Reading a Minibinder Interface on Elongation Factor P, One Mutation at a Time

The target is elongation factor P from Planctomycetota; the sequence may cover one domain of it.

Target sequence: MVSATEIKRGTVIKMDGELYLVVDYQHVTPGNWRGMVQAKLKSLKQGSVVQKRFRSTDKLEDVFLEHRTMEYLYKDGENYCFMDTENYEQILLPKEAVEDAIPYMTLNSQAKIAFYEGKAISVELPTSVVLKITETDPGKKGDTVVNVYKPAKLETGLVVKVPLFINSGERIKVDTRTGEFLGRE

Starting binder, a minibinder of 69 residues: GRAERRRLRREQFEVLDEMQRRFGRRNPGVARFVREMRRRVARMGSAELLALVLPALRRIYRRVERRAQ

Predicted structure:
């Protein structure tokens, strides 16, 4: 059991017999009211995301997760091969377990993978990663004043909006929760 | 093509053989990795997949080598 104030991105809670992954949360203290936690929860069975509000005093049933640091080796069709960095065990993870993280991972990068009862359920990334831009248009002076950002394709295939002064080949820092540009490396 | 796949596969086997020779006897994890990876490489039918895996395999080799030093 954990307090609602103790949940973090990556916590898995059990509600009504179903497992939910906390993908985002925010602490809210409106006026003189008791604190609240607003959470985005991903159903591990259905894959859908719902929002829930909890009182700070609510107790939630958490589950035990085993974490393994693993290295992303390659993609083969719909499966992604990872290697445990300590014992070199290779596992193939289905797209469903890793799809949210893969756009932020280069080959041979490491991540912590959460397992519930031997099954991989999520990949935990750092809050930001550095990725190289492979394609973006040059920022032209005299374009519309309204467009201060342009799309940039990164080495992983992820597309992010970047300021007009950013060029192809640059390495940029990206928020792994929002997919937003955070700055140059 | 078929010749490119054969070349890439051979290069991967060479890296795996060297990993086994240098580290496999004293590190059961490396020995297991080599055995499994040989099976997977043998079944890879795409030059594109083989080309992606080769640099990944070389990075793993360097990591194993650093740990042994």
């Amino acid at each position: 059991m954990v307090s609602a104030t103790e949940i973090k991105r990556g916590t898995v809670i059990k509600m009504d017999g179903e497992l939910y992954l906390v993908v985002d949360y925010q602490h809210v203290t409106p006026g003189n009211w008791r604190g609240m936690v607003q959470a985005k929860l991903k159903s591990l069975k259905q894959g859908s995301v719902v929002q829930k509000r909890f009182r700070s005093t609510d107790k939630l049933e958490d589950v035990f997760l085993e974490h393994r640091t693993m290295e992303y080796l390659y993609k083969d069709g719909e499966n992604y091969c990872f290697m445990d960095t300590e014992n070199y065990e290779q596992i193939l993870l289905p797209k469903e377990a890793v799809e949210d993280a893969i756009p932020y991972m280069t080959l041979n990068s490491q991540a912590k993978i959460a397992f519930y009862e031997g099954k991989a359920i999520s990949v935990e990334l750092p809050t930001s990663v550095v990725l190289k831009i492979t394609e973006t248009d040059p920022g032209k002076k005299g374009d519309t004043v309204v467009n201060v950002y342009k799309p940039a394709k990164l080495e992983t295939g992820l597309v992010v909006k970047v300021p007009l002064f950013i060029n192809s080949g640059e390495r940029i820092k990206v928020d792994t929760r929002t997919g937003e540009f955070l700055g140059r490396e | 093509g078929r010749a490119e796949r054969r070349r890439l596969r051979r290069e991967q086997f060479e890296v795996l053989d060297e990993m086994q020779r240098r580290f496999g006897r004293r590190n059961p994890g490396v020995a297991r990795f080599v055995r499994e990876m040989r099976r997977r490489v043998a079944r890879m039918g795409s030059a594109e997949l083989l080309a992606l895996v080769l640099p990944a395999l070389r990075r793993i080799y360097r990591r194993v080598e650093r740990r042994a030093q």

The structures described here, and every gain or loss in binding, are computer predictions, not laboratory measurements.

1. The first round makes a single mutation, M44F, in the loop between the binder's second and third helices. It comes out behind the starting design in the prediction, by a plain margin. In the starting design, M44 packs against Y74, a tyrosine on one of the target's strands. Phenylalanine is also hydrophobic, so the kind of contact could in principle survive, but the model offers no reliable placement for the variant, and the new contacts can't be read. One possible reason is that the rigid ring fits less easily here than methionine's flexible chain. The starting design remains the incumbent.

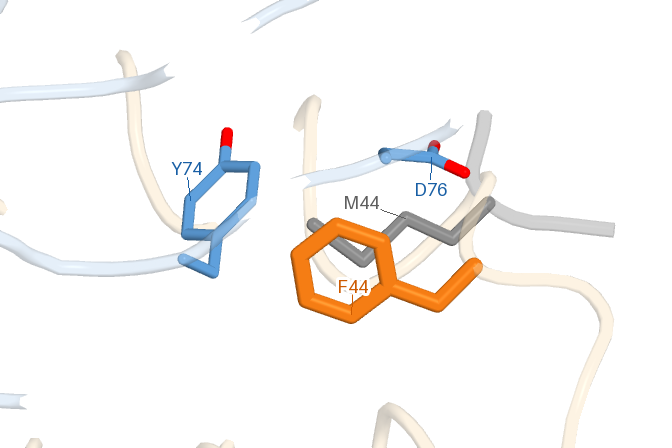
The M44F mutation in close-up, with the old side chain in gray, the new one in orange, and target residues Y74 and D76 in blue. Only one of the repeated predictions is pictured each time, with dashes for its possible hydrogen bonds; the text counts only contacts that most of the models share.

2. Round two combines V30F and M44V with L49K. Predicted affinity is far lower. In the incumbent, V30 on helix 2 packs on the target's Y88, M44 packs on Y74, and L49 on helix 3 packs on Y74 and D76. The variant's position on the target is too uncertain to say what replaces these contacts. Lysine might have been expected to pair with the acidic D76, yet it also gives up leucine's greasy surface beside Y74, which may be part of the cost. With three mutations made together, the loss can't be assigned to any one of them. The starting design stays in place.

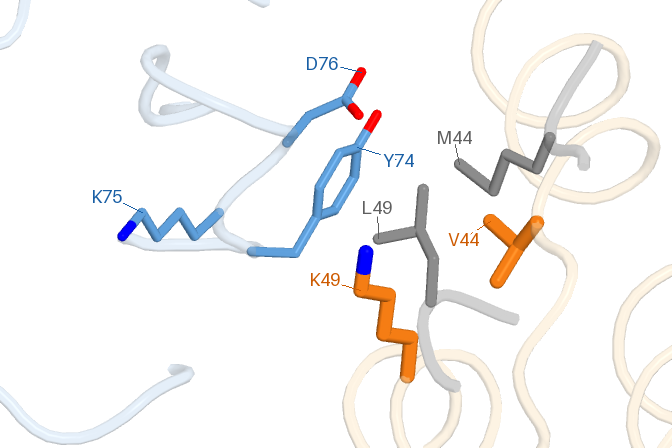
L49K and M44V in close-up, with target residues Y74, K75 and D76.

3. Next come G29P and F33W, both on helix 2. Together they are predicted to weaken binding severely. G29 only grazes the target's N87 and Y88. F33 does much more: its ring packs on M83 and Q90, and its backbone hydrogen-bonds to Q90. After the change, the prediction settles on no dependable arrangement. Tryptophan is still aromatic but larger than phenylalanine, so it may be too big for the space, though the proline could equally be responsible. The incumbent is unchanged.

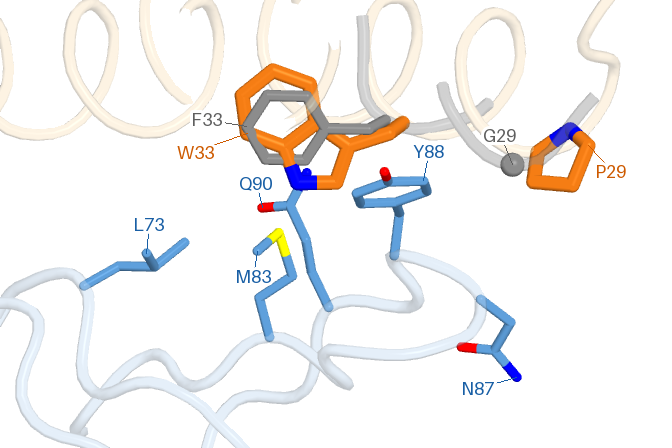
F33W and G29P in close-up, with target residues L73, M83, N87, Y88 and Q90.

4. Three helix 3 mutations follow: L49G, P55V and R63E. The predicted effect is strongly negative. L49 packs on the target's Y74 and D76, and glycine has no side chain with which to do so. P55 has no lasting contact with the target. R63 forms a salt bridge with the target's E71, and here the chemistry is clearest: glutamate puts a negative charge where a positive one was paired with an acid, so repulsion probably contributes. The binding pose is again unreliable, and the mutations are not separated, so the share of each is unknown. The starting design is kept.

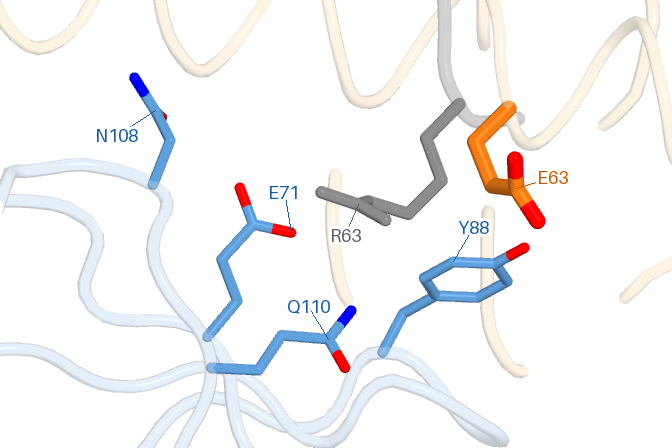
R63E in close-up, with target residues E71, Y88, N108 and Q110.

5. This round pairs F33G on helix 2 with R59V on helix 3. The pair falls behind the incumbent in the prediction, plainly but not drastically. F33 packs on the target's M83 and Q90, while R59 packs on N108, a loop residue. Glycine removes the aromatic side chain altogether, and valine replaces a long charged chain with a short neutral one. Losing the ring's hydrophobic surface is a likely part of the problem, but the two changes can't be told apart, and the new contacts are not resolved with any confidence. The starting design carries on.

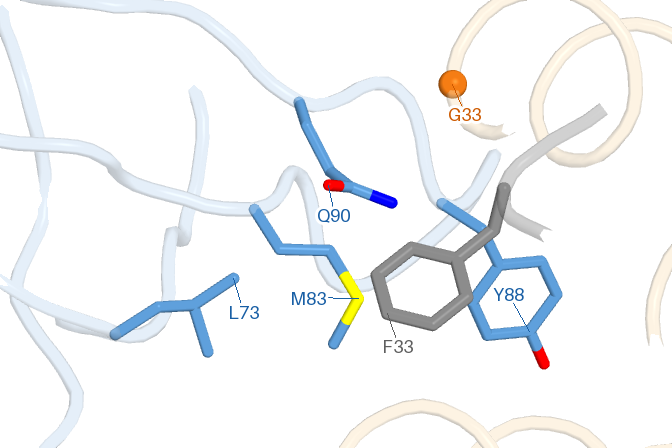
F33G in close-up, with target residues L73, M83, Y88 and Q90.

6. I60Q and R67Q, both on helix 3, are tried together. Predicted affinity drops by a large margin. I60 packs on the target's L73 and M83, two hydrophobic strand residues. R67 hydrogen-bonds to the backbone of T85 and to Y88. Glutamine at 60 places a polar group against greasy neighbors, a plausible source of the loss; glutamine at 67 gives up a charge but can still hydrogen-bond. The model can't place this variant convincingly, so neither idea can be checked against new contacts. The incumbent survives.

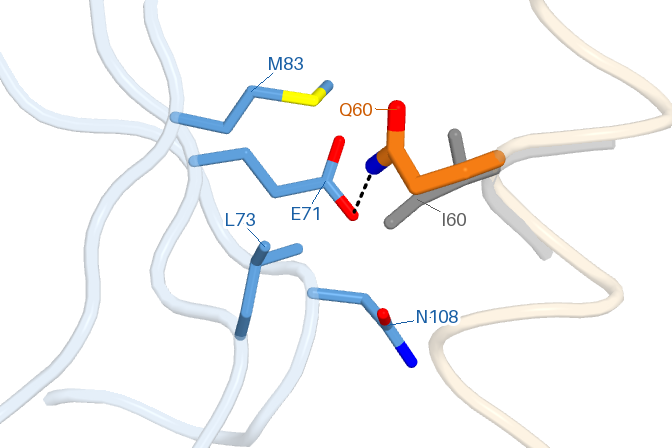
I60Q in close-up, with target residues E71, L73, M83 and N108.

7. Round seven brings R32Q and R40V on helix 2 together with L52A on helix 3. The trio is predicted to bind less well than the incumbent, by a plain margin. R32 hydrogen-bonds to the backbone of the target's N87. R40 is busier, with hydrogen bonds to Y74 and Q90 and packing on Q90 and L92. L52 makes only a faint contact with L107. Valine at 40 can't form side-chain hydrogen bonds, which may explain some of the loss, but the other two mutations can't be excluded and the variant's own contacts are unclear. Nothing is carried forward.

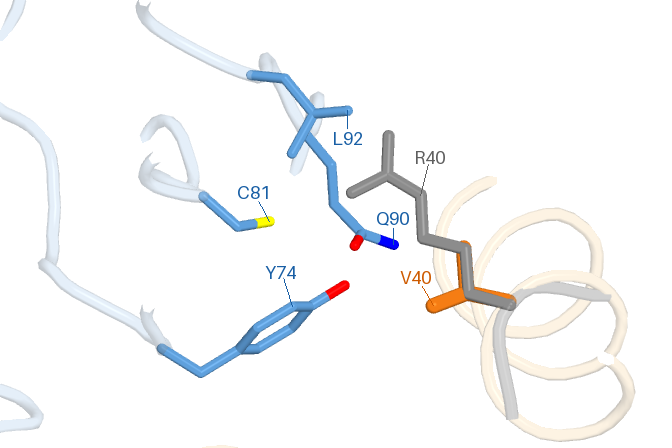
R40V in close-up, the variant laid onto the earlier design's pose, with target residues Y74, C81, Q90 and L92.

8. The mutations here are N27L in the loop before helix 2, R40Q on helix 2 and V53W on helix 3. Binding is predicted to be much weaker. N27 has slight contact with the target's Y88, R40 makes the hydrogen bonds and packing just described, and V53 packs on Y74. Glutamine at 40 remains polar but is shorter than arginine and uncharged; tryptophan at 53 is far bulkier than valine and may crowd the surface. Either could matter, and with no trustworthy pose the prediction doesn't say which. The starting design is still the one to beat.

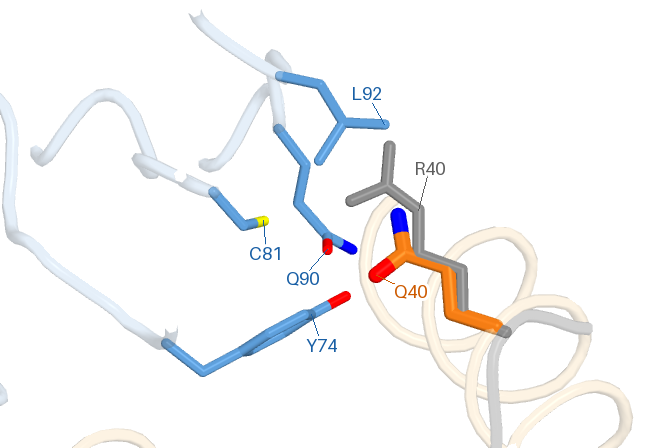
R40Q in close-up, the variant laid onto the earlier design's pose, with target residues Y74, C81, Q90 and L92.

9. I60V and R67H return to two helix 3 positions seen earlier. This time the predicted effect is positive, and plainly so. I60 packs on the target's L73 and M83; V60 keeps only M83, while the binder's F33 picks up L73. R67 bonds to both Y88 and the backbone of T85; H67 keeps the bond to Y88 alone. Elsewhere, R32 loses its hydrogen bond to N87's backbone and R40 loses the one to Y74. On contacts alone, this looks like a net loss, so the list doesn't explain the gain. At least valine, unlike glutamine, keeps position 60 hydrophobic. The double mutant becomes the new incumbent.

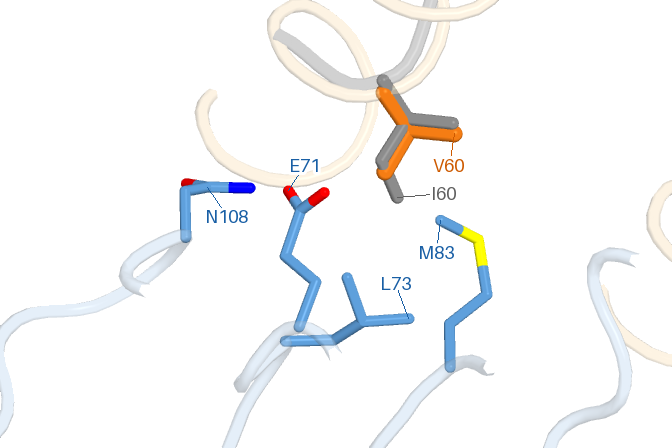
I60V in close-up, with target residues E71, L73, M83 and N108.

10. V64A is a single mutation on helix 3, built on the new incumbent. It comes out ahead in the prediction by a plain margin. V64 packs on the target's Y88. A64 still does, and its backbone now hydrogen-bonds to Y88 as well; the smaller side chain may let the two chains sit closer there. The surroundings shift too. M37 gains packing on Q90, R40 regains its hydrogen bond to Y74, and A56 packs on L73. In exchange, F33's backbone bond to Q90 disappears, as do hydrogen bonds to N108 from A56's backbone and from R59. V64A is carried forward.

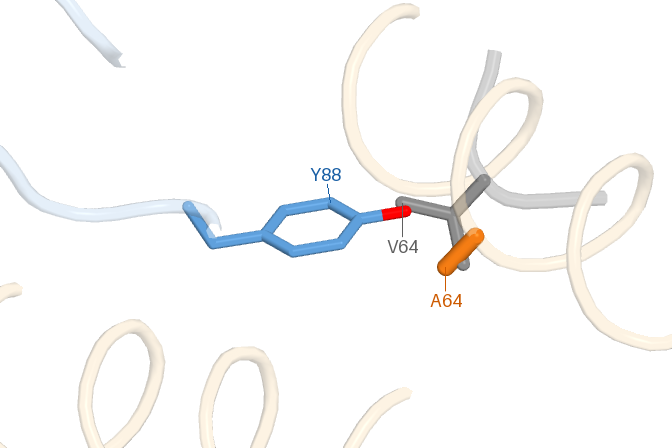
V64A in close-up, with target residue Y88.

11. M37N, on helix 2, leaves predicted affinity essentially where it was. M37 packs on the target's Y74 and Q90. N37 gives up that packing and hydrogen-bonds to Q90 instead, while nearby R40 loses its own hydrogen bond to Q90 and its packing on L92. A polar contact replaces a hydrophobic one, and the two may roughly offset each other. With no advantage shown, the incumbent keeps M37.

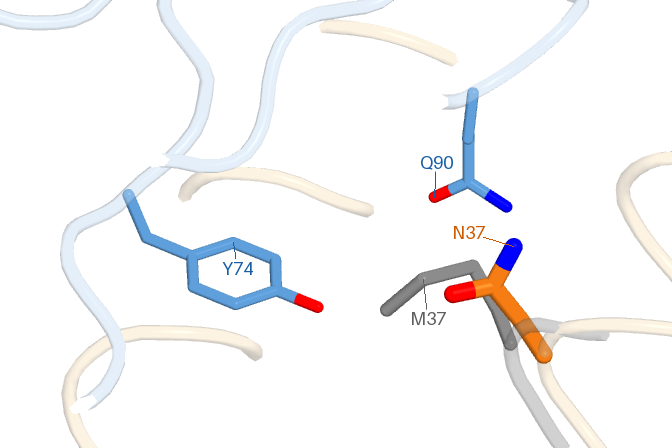
M37N in close-up, with target residues Y74 and Q90.

12. M44F comes back, now joined by L52D and P55D on helix 3. Together they are predicted to strengthen binding, again by a plain margin. Like M44 before it, F44 packs on the target's Y74, a pairing of two aromatic residues. L52 has only slight contact with L107, whereas D52 packs on it. Position 55 has no steady contact before or after. M44F alone did poorly in the starting design, but the background has since changed and two partners have been added, so the gain can't be credited to phenylalanine, or to either aspartate. All three mutations enter the incumbent.

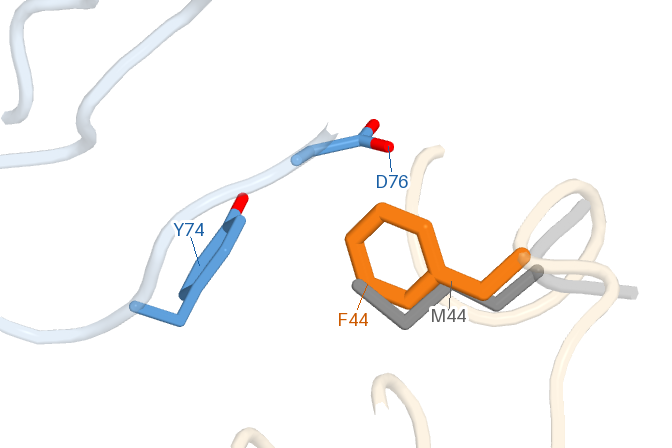
M44F in close-up, with target residues Y74 and D76.

13. R26K swaps one positive residue for another near the end of helix 1. The prediction shows no meaningful change. Neither R26 nor K26 has a steady contact with the target, and the charge is preserved, so a flat result is unsurprising. The incumbent keeps its arginine.

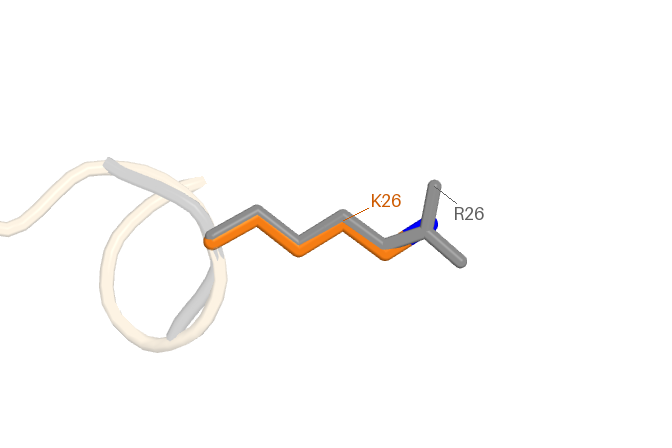
R26K in close-up, where no target residue is close enough to be drawn.

14. F33V and E36R on helix 2 are combined with D52N on helix 3. The set falls far behind the incumbent in the prediction. F33 by now packs on three target residues, L73, M83 and Q90. E36 lies at the edge of Q90, and D52 packs on L107. Valine is hydrophobic but smaller than phenylalanine and not aromatic, so it probably covers less of that surface. The charge reversal at 36 and the lost charge at 52 may also count, and the uncertain pose leaves the matter open. None of the three is kept.

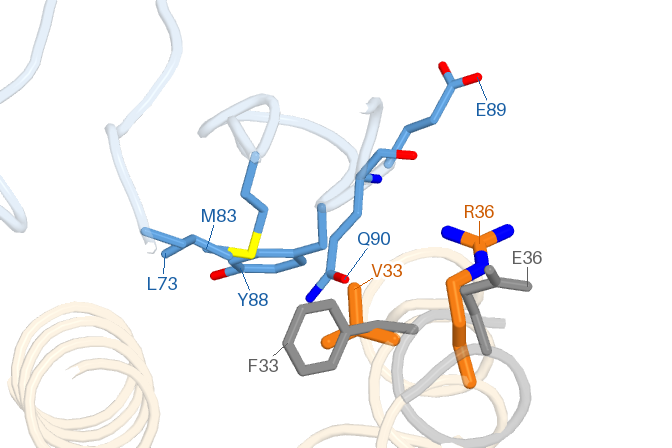
F33V and E36R in close-up, with target residues L73, M83, Y88, E89 and Q90.

15. With Q20M, a polar residue on helix 1 becomes hydrophobic. Predicted affinity hardly moves. Position 20 has no steady contact with the target in either version, which fits the lack of effect. Q20 stays.

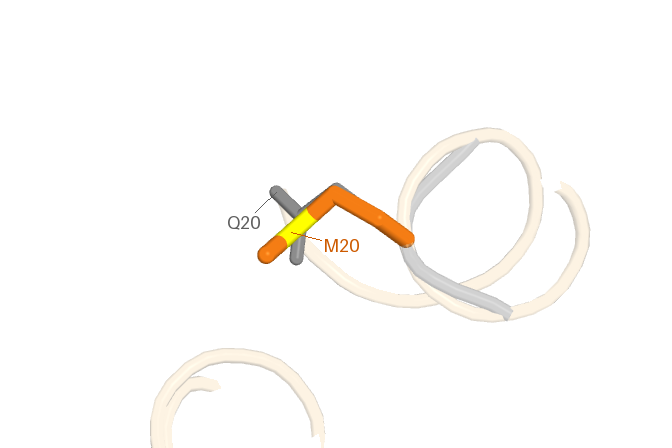
Q20M in close-up, where no target residue is close enough to be drawn.

16. H67Q tests glutamine at position 67 by itself. It is predicted to bind about as well as the incumbent. H67 hydrogen-bonds to the target's Y88 and packs on it. Q67 does both and adds a hydrogen bond to the backbone of T85, yet the extra bond brings no visible benefit. Both side chains are polar and both satisfy Y88, which may be what matters most here. The histidine remains.

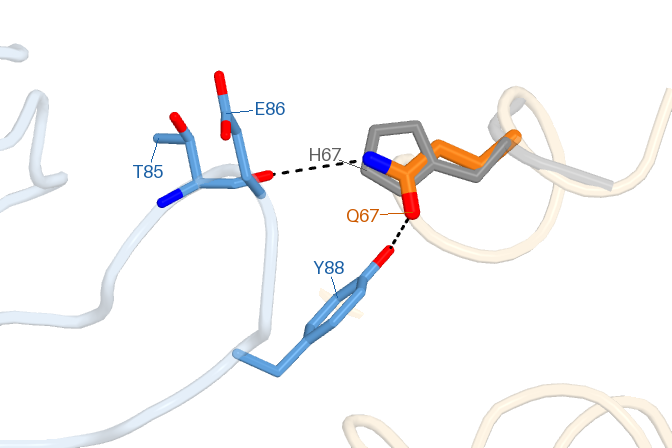
H67Q in close-up, with target residues T85, E86 and Y88.

17. R32K keeps the positive charge at a helix 2 position. The outcome is neutral in the prediction. R32 has only a marginal contact with the target's N87 in this incumbent, and K32 has none that lasts. So little is at stake that the even result makes sense. R32 is retained.

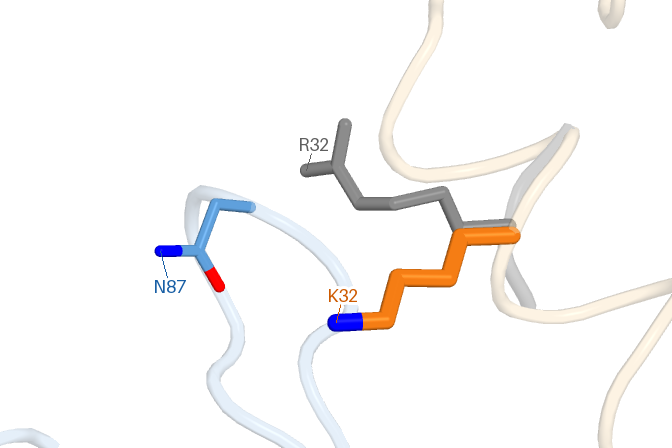
R32K in close-up, with target residue N87.

18. N27H changes the loop before helix 2. Predicted binding is again about level. N27 lightly touches the target's Y88, and H27 makes no steady contact, so a weak interaction is lost at no apparent cost. N27 stays.

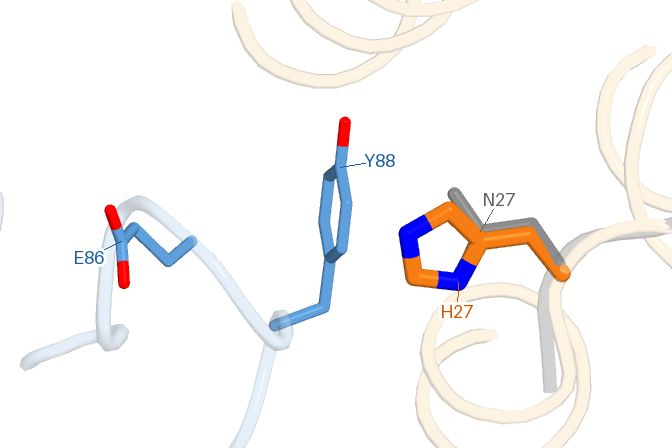
N27H in close-up, with target residues E86 and Y88.

The best design overall is therefore the incumbent from round 12, which carries M44F, L52D, P55D, I60V, V64A and R67H. It is predicted to bind far better than the starting design.

Final binder: GRAERRRLRREQFEVLDEMQRRFGRRNPGVARFVREMRRRVARFGSAELLADVLDALRRVYRRAERHAQ

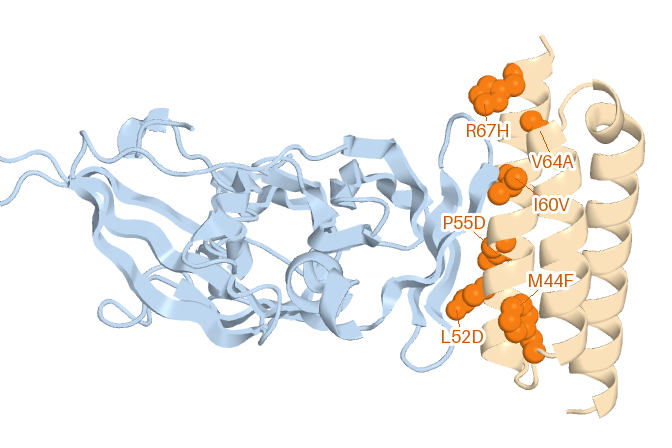
The whole final complex, with the target in pale blue, the binder in pale orange, and the side chains that differ from the start shown as orange spheres.

What does this target want from a binder? The predictions favor a hydrophobic center with charged and polar contacts around it. On the binder, F33 and V60 cover the target's L73 and M83. Phenylalanine is the safest choice at 33: tryptophan, glycine and valine all appear in losing sets, though never alone. Position 60 seems to want a modest hydrophobic side chain, since valine appears in a winning pair and glutamine in a losing one.

Around Y88, small and polar residues both have a place. A64 is the best-supported single choice, because V64A was tested alone. At 67, histidine and glutamine perform alike in the later design, so a side chain that can hydrogen-bond to Y88 appears sufficient. Near Y74, the final design uses F44 and V53, with M37 also touching Q90. Phenylalanine at 44 depends on its context, and asparagine at 37 is tolerated.

The target's acidic E71 favors positive charge, supplied by R59 and R63 in the final model; an acid at 63 is best avoided. R40, which reaches Y74, Q90 and L92, is worth keeping, although its replacements were tested only in company. The same caution applies to L49 beside D76, where lysine and glycine both sit in losing sets, and to D52 beside L107. Positions 20, 26, 27 and 32 tolerate the single swaps tried in the later design, so they are less promising places to look for predicted gains.